User: The target is a DUF503 domain-containing protein from Synergistales, possibly just one domain of it: MTGVPKIFLAITLMTIRIPSAGSLKDRRHVVKSLIDLLRKRLNVSVSDLGPDNTWDLAYIAVASVTSSAKEAESLLDAVERSVLSAEAKNGFEIINFDREVEYYGQIKG

The starting binder is a nanobody: QVQLQESGGGLVQAGGSLRLSCAVSGIIASSATVYWYRQAPGKQRELVAIISSSGIIVYADSAKGRFTISRDNTKNTVYLQMDNLKPEDTAVYYCNARLRFVQYWGQGTQVTVSS

Here is the predicted structure of the unmutated complex.
């Protein structure tokens, strides 16, 4: 019943548009700036999922491990607030922000 | 059919208050991120406030401390309470709802703040 710690994952997939981008270099600059912002402010792993063949769109994944569902939700709130705040000033638009907490009850040793 | 209908604009003296409404039909307002924008004649459209589907709220610097965004899920409506209004707040105010790859826009409501 008890004794084994539970693992909670805070997960988000965001879709952003970069309407001011005119090149893949412009896209990389905006995406890197956002990724760096998130890593600097929060204890998260962040990945650019592409697509690599367009410069005005990016899928960005964010994840972190937490010890409770409440902590995971607080982290996702902080991620969302950071991204929304940056949207107003940083040359991208949020198309979608899917967020989820996953639970893992047992890890085999 | 999704529709966003702004209301509550008008003429008000500086220092006054207005409450704008964005009535949403065709989708659940709380499933979308809703933005208030404004655009004065000859100026670029600028962000005023955001309320996300998760309830996260963000304000532009020009709105902080004076404007309050909120959502009433029973009325499927998003509000923008604007206090201590200044002539530079004069603009057409638009609501915009974003749900997945689709954006919906209202028609706008005029706010005019006289000195």
């Amino acid at each position: 019943m008890t004794g084994v710690p539970k693992i909670f994952l805070a997960i988000t997939l965001m879709t952003i548009r970069i309407p001011s981008a005119g090149s893949l270099k412009d896209r990389r600059h905006v995406v890197k700036s956002l990724i760096d912002l998130l890593r600097k402010r929060l204890n998260v792993s962040v990945s650019d999922l592409g697509p690599d063949n367009t410069w005005d769109l990016a899928y960005i994944a964010v994840a972190s491990v937490t010890s409770s569902a409440k902590e995971a939700e607080s982290l996702l709130d902080a991620v969302e607030r950071s991204v929304l705040s940056a949207e107003a000033k940083n040359g991208f638009e949020i198309i979608n922000f899917d967020r989820e907490v996953e639970y893992y009850g047992q890890i085999k040793g | 059919q999704v529709q966003l209908q702004e209301s509550g604009g008008g003429l008000v003296q500086a220092g006054g208050s207005l409450r704008l409404s964005c009535a949403v039909s065709g989708i659940i307002a709380s499933s979308a991120t809703v933005y208030w924008y404004r655009q004065a004649p000859g100026k670029q459209r600028e962000l005023v406030a955001i309320i996300s589907s998760s309830g996260i709220i963000v304000y532009a610097d020009s709105a902080k401390g004076r404007f309050t965004i909120s959502r009433d899920n029973t009325k499927n409506t998003v509000y923008l309470q604007m206090d201590n209004l200044k002539p530079e707040d004069t603009a057409v105010y638009y609501c915009n709802a974003r749900l997945r790859f689709v954006q919906y826009w209202g028609q706008g409501t005029q706010v005019t703040v006289s000195s």

Where do they meet?

Advisor: The site spans a target helix carrying D77, E80, R81, L84, S85, E87 and A88, and neighboring strands carrying R17, E93 to F97, and R99. Numbering runs sequentially along each chain, with no antibody scheme. All structures and binding changes here are computed rather than measured.

User: Would Y35D/I56A be preferred over the starting nanobody?

Advisor: No, it is predicted to bind far worse. Originally, Y35 in the binder's CDR1 hydrogen-bonds to and packs against target E87, while I56 in CDR2 lies against target D77, E80, R81 and L84. The variant has no reliable pose. Aspartate may repel E87 and alanine offers less packing surface, but the two effects can't be separated.

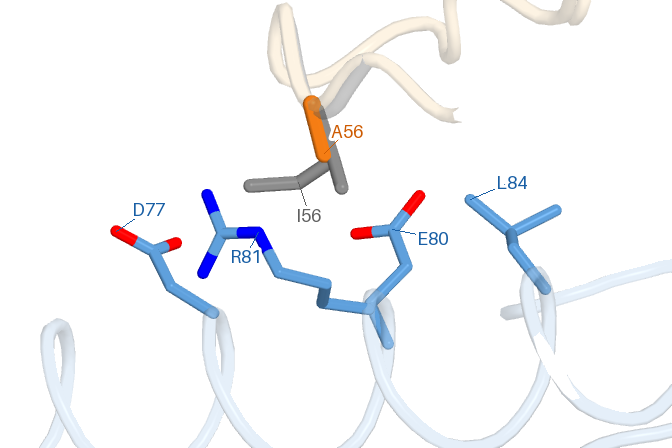
I56A on the earlier pose near target D77, E80, R81 and L84, with the old side chain gray, the new one orange and target residues blue. Here and below, any dashes link polar atoms that lie close in one sampled model; the description keeps to bonds found in a majority of the models.

User: How would you sort S54G: stronger binder, weaker binder or no change?

Advisor: Much weaker, by prediction. The binder's CDR2 S54 hydrogen-bonds to target E80 and rests against target R99. With glycine, no convincing complex emerges. Losing the hydroxyl probably matters, and glycine may also loosen the loop.

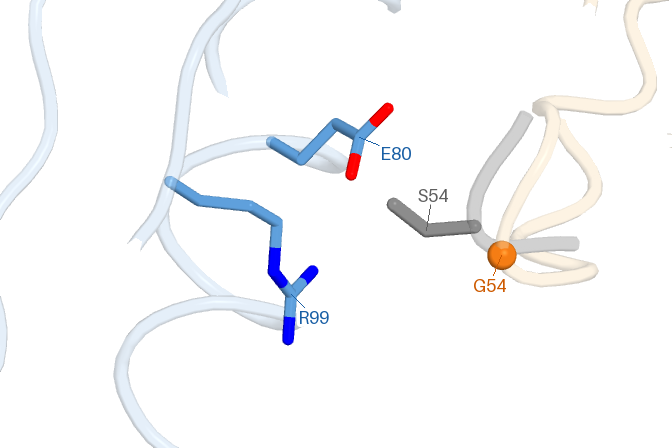
S54G beside target E80 and R99.

User: Might I50E/F101T be expected to bind more poorly?

Advisor: Yes, far poorer binding is expected. Binder I50 in CDR2 covers target L84, and F101 in CDR3 lies against target T15, Y59 and I95. The variant's placement is uncertain. A charge against leucine could be costly, and threonine is much smaller than the ring it replaces, though neither mutation is tested alone.

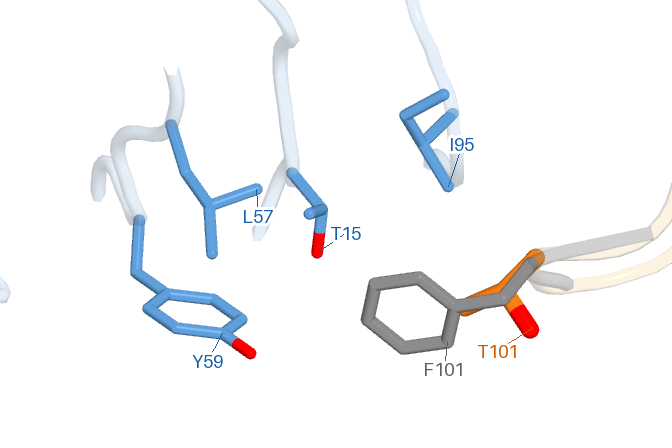
F101T on the earlier pose near target T15, L57, Y59 and I95.

User: What happens to affinity with Y35N/R98I?

Advisor: Predicted affinity falls sharply. Both original binder residues hold target E87: Y35 by a hydrogen bond, and CDR3's R98 by a salt bridge. R98 also bonds to the backbone of target I94. No dependable pose remains, plausibly because asparagine has less reach and isoleucine cannot pair with a carboxylate.

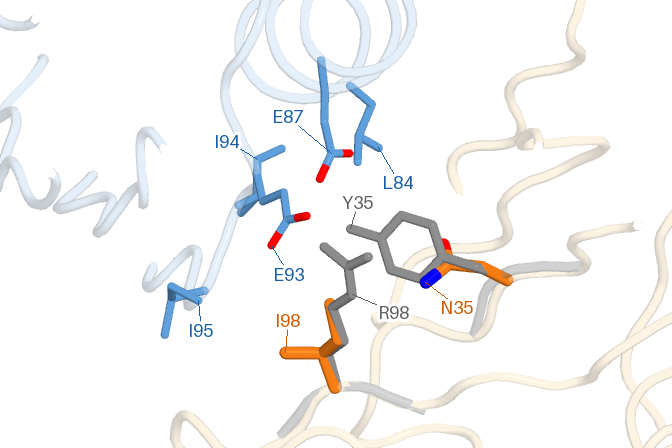
Y35N/R98I on the earlier pose near target L84, E87, E93, I94 and I95.

User: Quick check on S52R/S54H: gain, loss or wash?

Advisor: A large predicted loss. Both CDR2 serines hydrogen-bond to target E80, and their replacement leaves the binder without a settled position. Arginine might seem a good partner for glutamate, but these larger side chains may not fit where the small hydroxyls do.

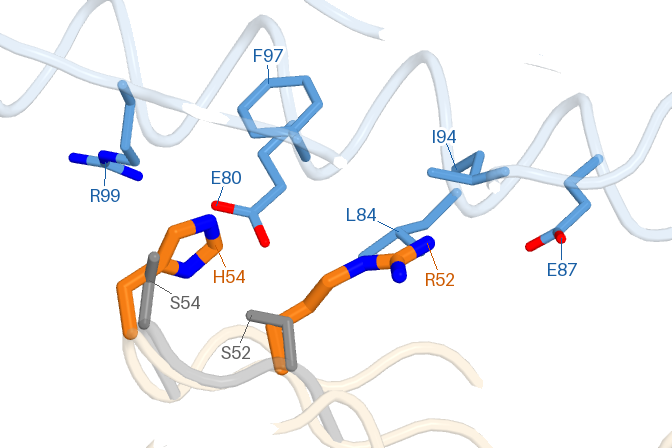
S52R/S54H on the earlier pose near target E80, L84, F97 and R99.

User: Would Y35V/S54P be favored over the best design so far?

Advisor: No, the starting design is predicted to bind far better. The mutations remove the hydroxyls that bond to target E87 and E80, respectively, and the modelled complex becomes unreliable. Proline could also distort CDR2, although its own share is unknown.

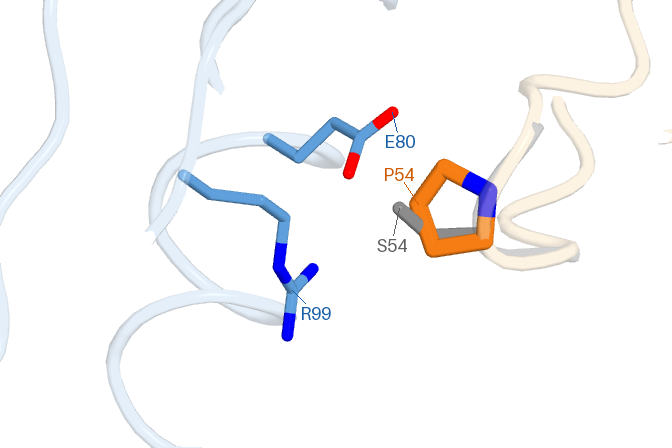
S54P on the earlier pose near target E80 and R99.

User: Where does Y35W/R100K belong: stronger, weaker or unchanged?

Advisor: Far weaker in the predictions. Binder Y35 engages target E87, while R100 in CDR3 leans on target N96 and forms a salt bridge with target D98. Both substitutions keep the general chemistry, yet no trustworthy pose results. Altered size and hydrogen-bond geometry may be responsible.

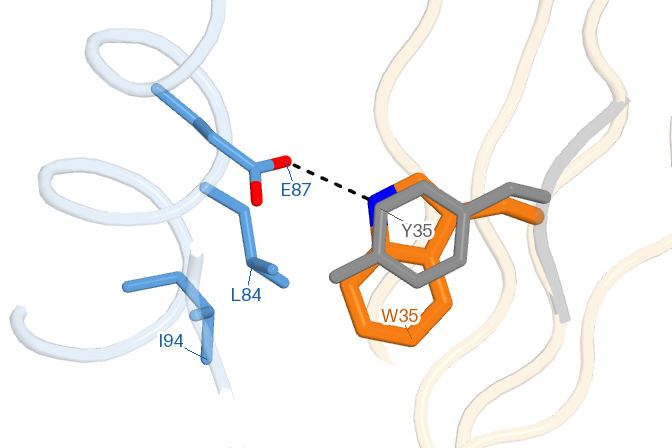
Y35W beside target L84, E87 and I94.

User: Should we expect poorer binding from V58D?

Advisor: Yes, much poorer binding is predicted. Binder V58 in CDR2 sits against target L84, alongside binder I50 and I56. Aspartate leaves the docking unresolved. This lone mutation suggests that the patch over L84 tolerates a buried carboxylate badly. None of the mutations so far is kept.

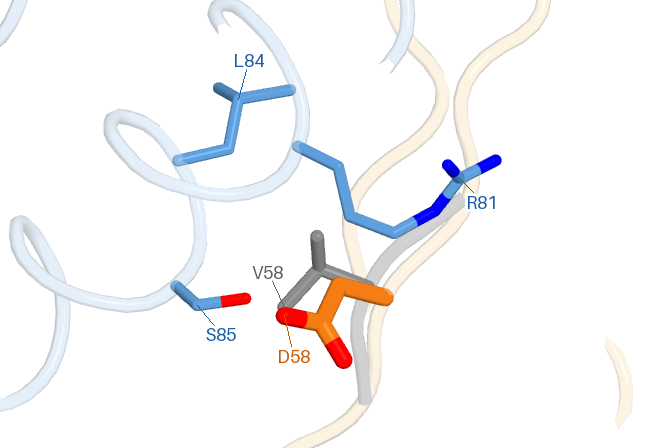
V58D on the earlier pose near target R81, L84 and S85.

User: How does affinity respond to T33N/S53K?

Advisor: Predicted affinity rises, and this becomes the best design so far. Neither T33 in CDR1 nor S53 in CDR2 has a steady target contact beforehand. Now binder N33 grazes target L84 and I94, and K53 hydrogen-bonds to target N96, while framework L47 loses contact with target A88. Lysine's reach to the strand may help, but the gain belongs to the pair.

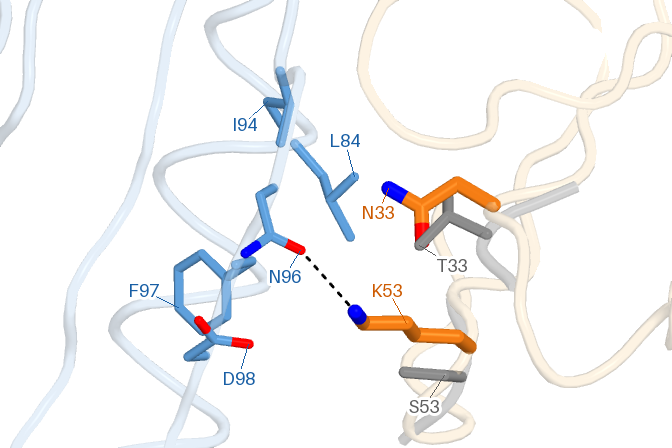
T33N/S53K beside target L84, I94, N96, F97 and D98.

User: Is S54V/R98V on that background a gain, a loss or a wash?

Advisor: A heavy loss, as modelled, so it is dropped. Valine can supply neither the binder's S54 hydrogen bond to target E80 nor its R98 salt bridge to target E87. The variant finds no credible pose, consistent with those acids needing polar partners.

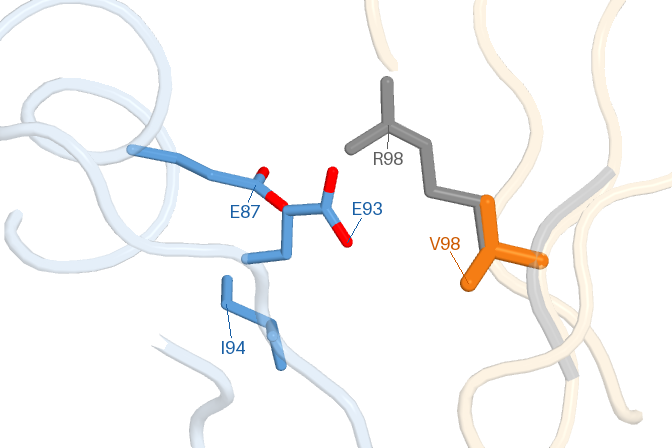
R98V on the earlier pose near target E87, E93 and I94.

User: Would Y35W alone be preferred over the best design so far?

Advisor: No, it is predicted to bind worse and is not kept. Tryptophan retains tyrosine's packing and hydrogen bonding with target E87 and also touches target L84 and I94. Binder K53 and R98 gain bonds to the target backbone at F97 and I94, respectively. R98 also picks up packing against target I95, which binder F101 loses. These contacts don't readily explain the decline: a busier interface need not be a better one.

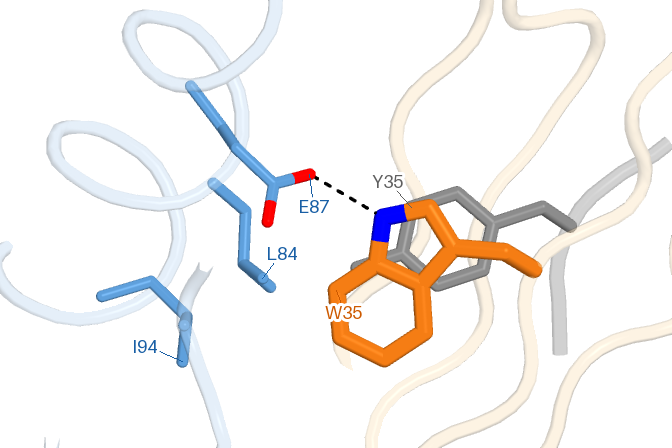
Y35W beside target L84, E87 and I94.

User: Which bin for S52R/S54T: stronger, weaker or no change?

Advisor: Much weaker, according to the prediction, and discarded. The serines that bond to target E80 are again replaced, and no firm pose appears even though threonine keeps a hydroxyl. Arginine at binder position 52 is common to both double-serine variants, but is never isolated, and threonine's extra methyl could also interfere.

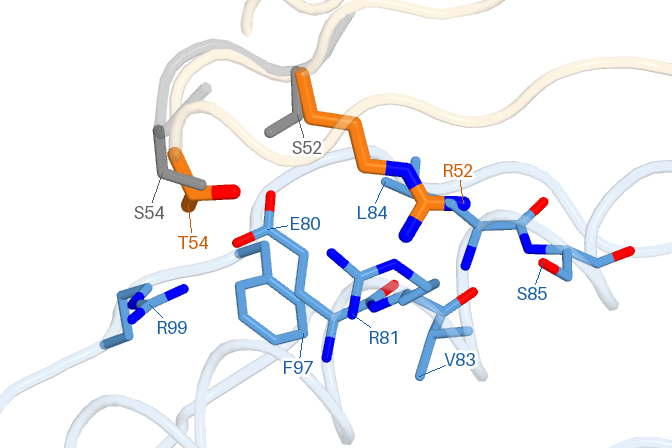
S52R/S54T on the earlier pose near target E80, R81, L84, F97 and R99.

User: Might R100S/Q103K weaken binding?

Advisor: No, it is expected to bind better and becomes the best design so far. In CDR3, binder R100 by now makes a backbone-to-backbone hydrogen bond with target I95, which S100 only brushes. Binder Q103 hydrogen-bonds to target E93, and K103 turns that into a salt bridge. The charge pairing is an appealing explanation, but the serine could contribute too.

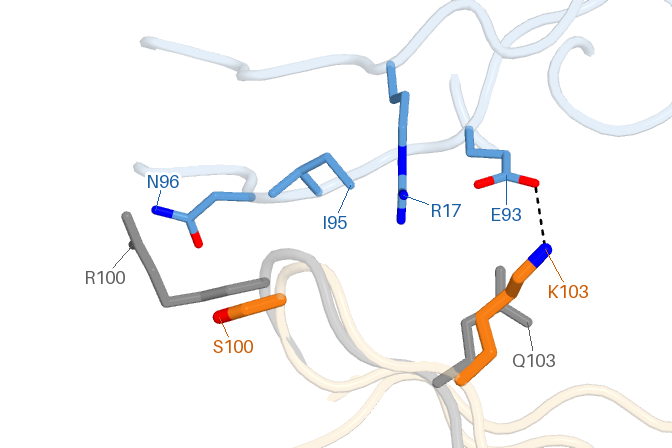
R100S/Q103K beside target R17, E93, I95 and N96.

User: What does I56R/V58L do to affinity?

Advisor: Predicted affinity drops steeply, so neither mutation stays. Binder I56 lies along target D77, E80, R81 and L84, and V58 now meets target R81, L84 and S85. The variant cannot be placed with confidence. Longer side chains may crowd this helix face, and arginine would bring positive charge near target R81.

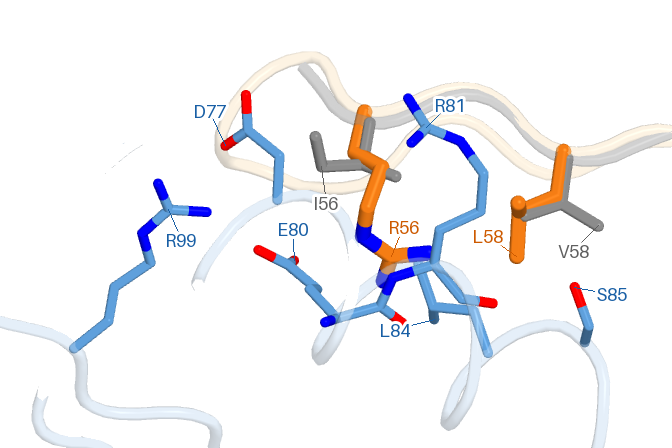
I56R/V58L on the earlier pose near target D77, E80, R81, L84 and S85.

User: Gain, loss or wash for I56Y?

Advisor: A predicted loss, and isoleucine stays. The binder adopts a different pose, in which Y56 lies against target R17 and I95 on the strands instead of the helix from D77 to L84. The ring may be too bulky for isoleucine's place on the helix.

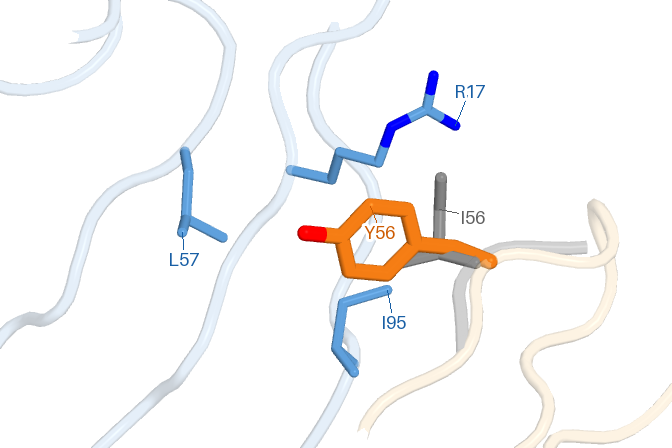
I56Y near target R17, L57 and I95, with the old binder overlaid on the new pose.

User: Would F101E be preferred for engaging the target?

Advisor: Yes, it is predicted to bind better and becomes the best design so far. At this stage binder F101 rests against target R17, L57 and I95. Glutamate gives up L57 but keeps the I95 contact and forms a salt bridge with R17. Its methylenes can still meet the isoleucine, while its charge probably suits the arginine better than a ring does.

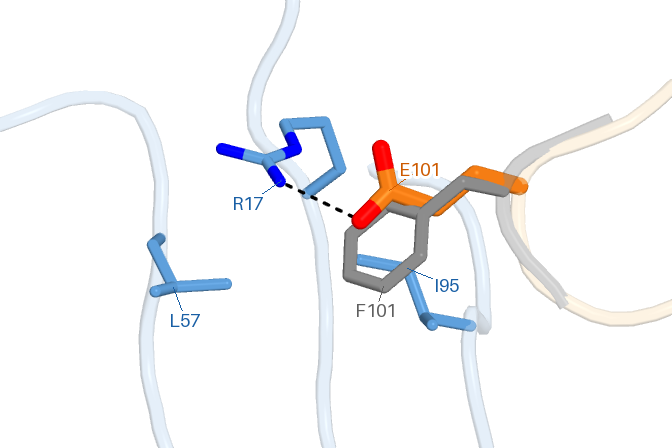
F101E beside target R17, L57 and I95.

User: How would you classify K103V: stronger, weaker or no change?

Advisor: Essentially no predicted change, so lysine stays. Binder position 103 trades its salt bridge with target E93 for packing against target I95. Binder K53 gains a bond to the target's F97 backbone and a salt bridge with target D98, and the binder's I57 backbone bonds to target R81. Meanwhile, binder V58 loses R81, and E101 loses its bridge to target R17. These shifts may cancel, suggesting that the E93 bridge is replaceable.

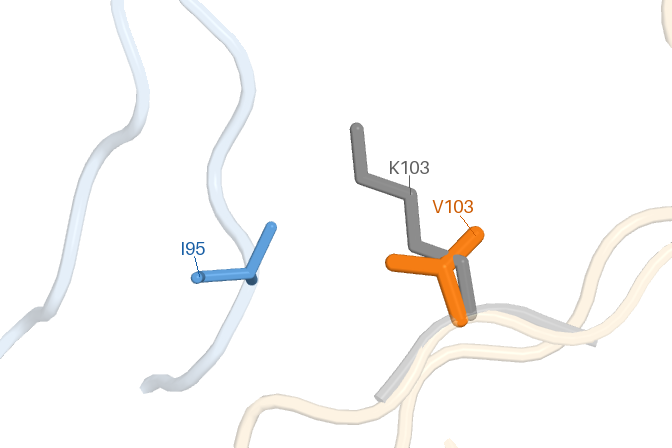
K103V near target I95, with the old binder overlaid on the new pose.

User: Which design comes out best, and what does this target want?

Advisor: The best carries T33N/S53K/R100S/F101E/Q103K: QVQLQESGGGLVQAGGSLRLSCAVSGIIASSANVYWYRQAPGKQRELVAIISKSGIIVYADSAKGRFTISRDNTKNTVYLQMDNLKPEDTAVYYCNARLSEVKYWGQGTQVTVSS

It is predicted to bind far better than the start, with moderate confidence in the modelled interface.

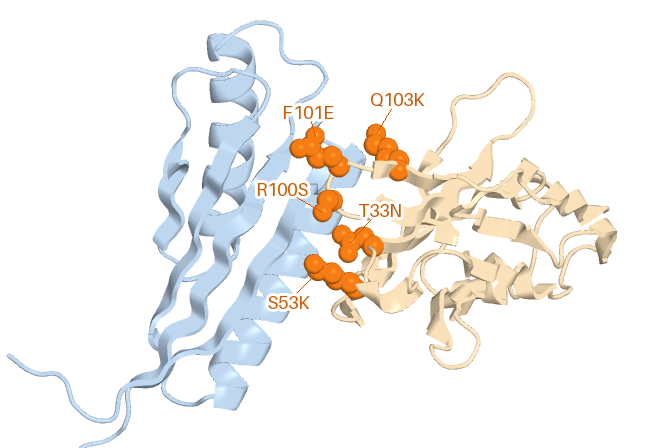
The whole final complex, with the target pale blue, the binder pale orange and side chains that differ from the start as orange spheres.

On the helix, the predictions favor keeping the binder's original residues. Small hydroxyls at S52 and S54 serve target E80, aliphatic I50, I56 and V58 cover target L84, and Y35 and R98 hold target E87. Single mutations support this at 35, 54, 56 and 58, while the evidence for 50, 52 and 98 comes from contacts and paired changes.

Toward the strands there is more freedom. The predictions favor glutamate at binder position 101, facing target R17, and accept either lysine at 103 for target E93 or valine for target I95. Binder N33, K53 and S100 arrive in favorable pairs but have no steady contacts in the final model, so their individual value is uncertain.

The predictions argue against putting an acid into the patch over target L84, stripping the polar partners from target E80 or E87, and using larger rings at binder positions 35 or 56.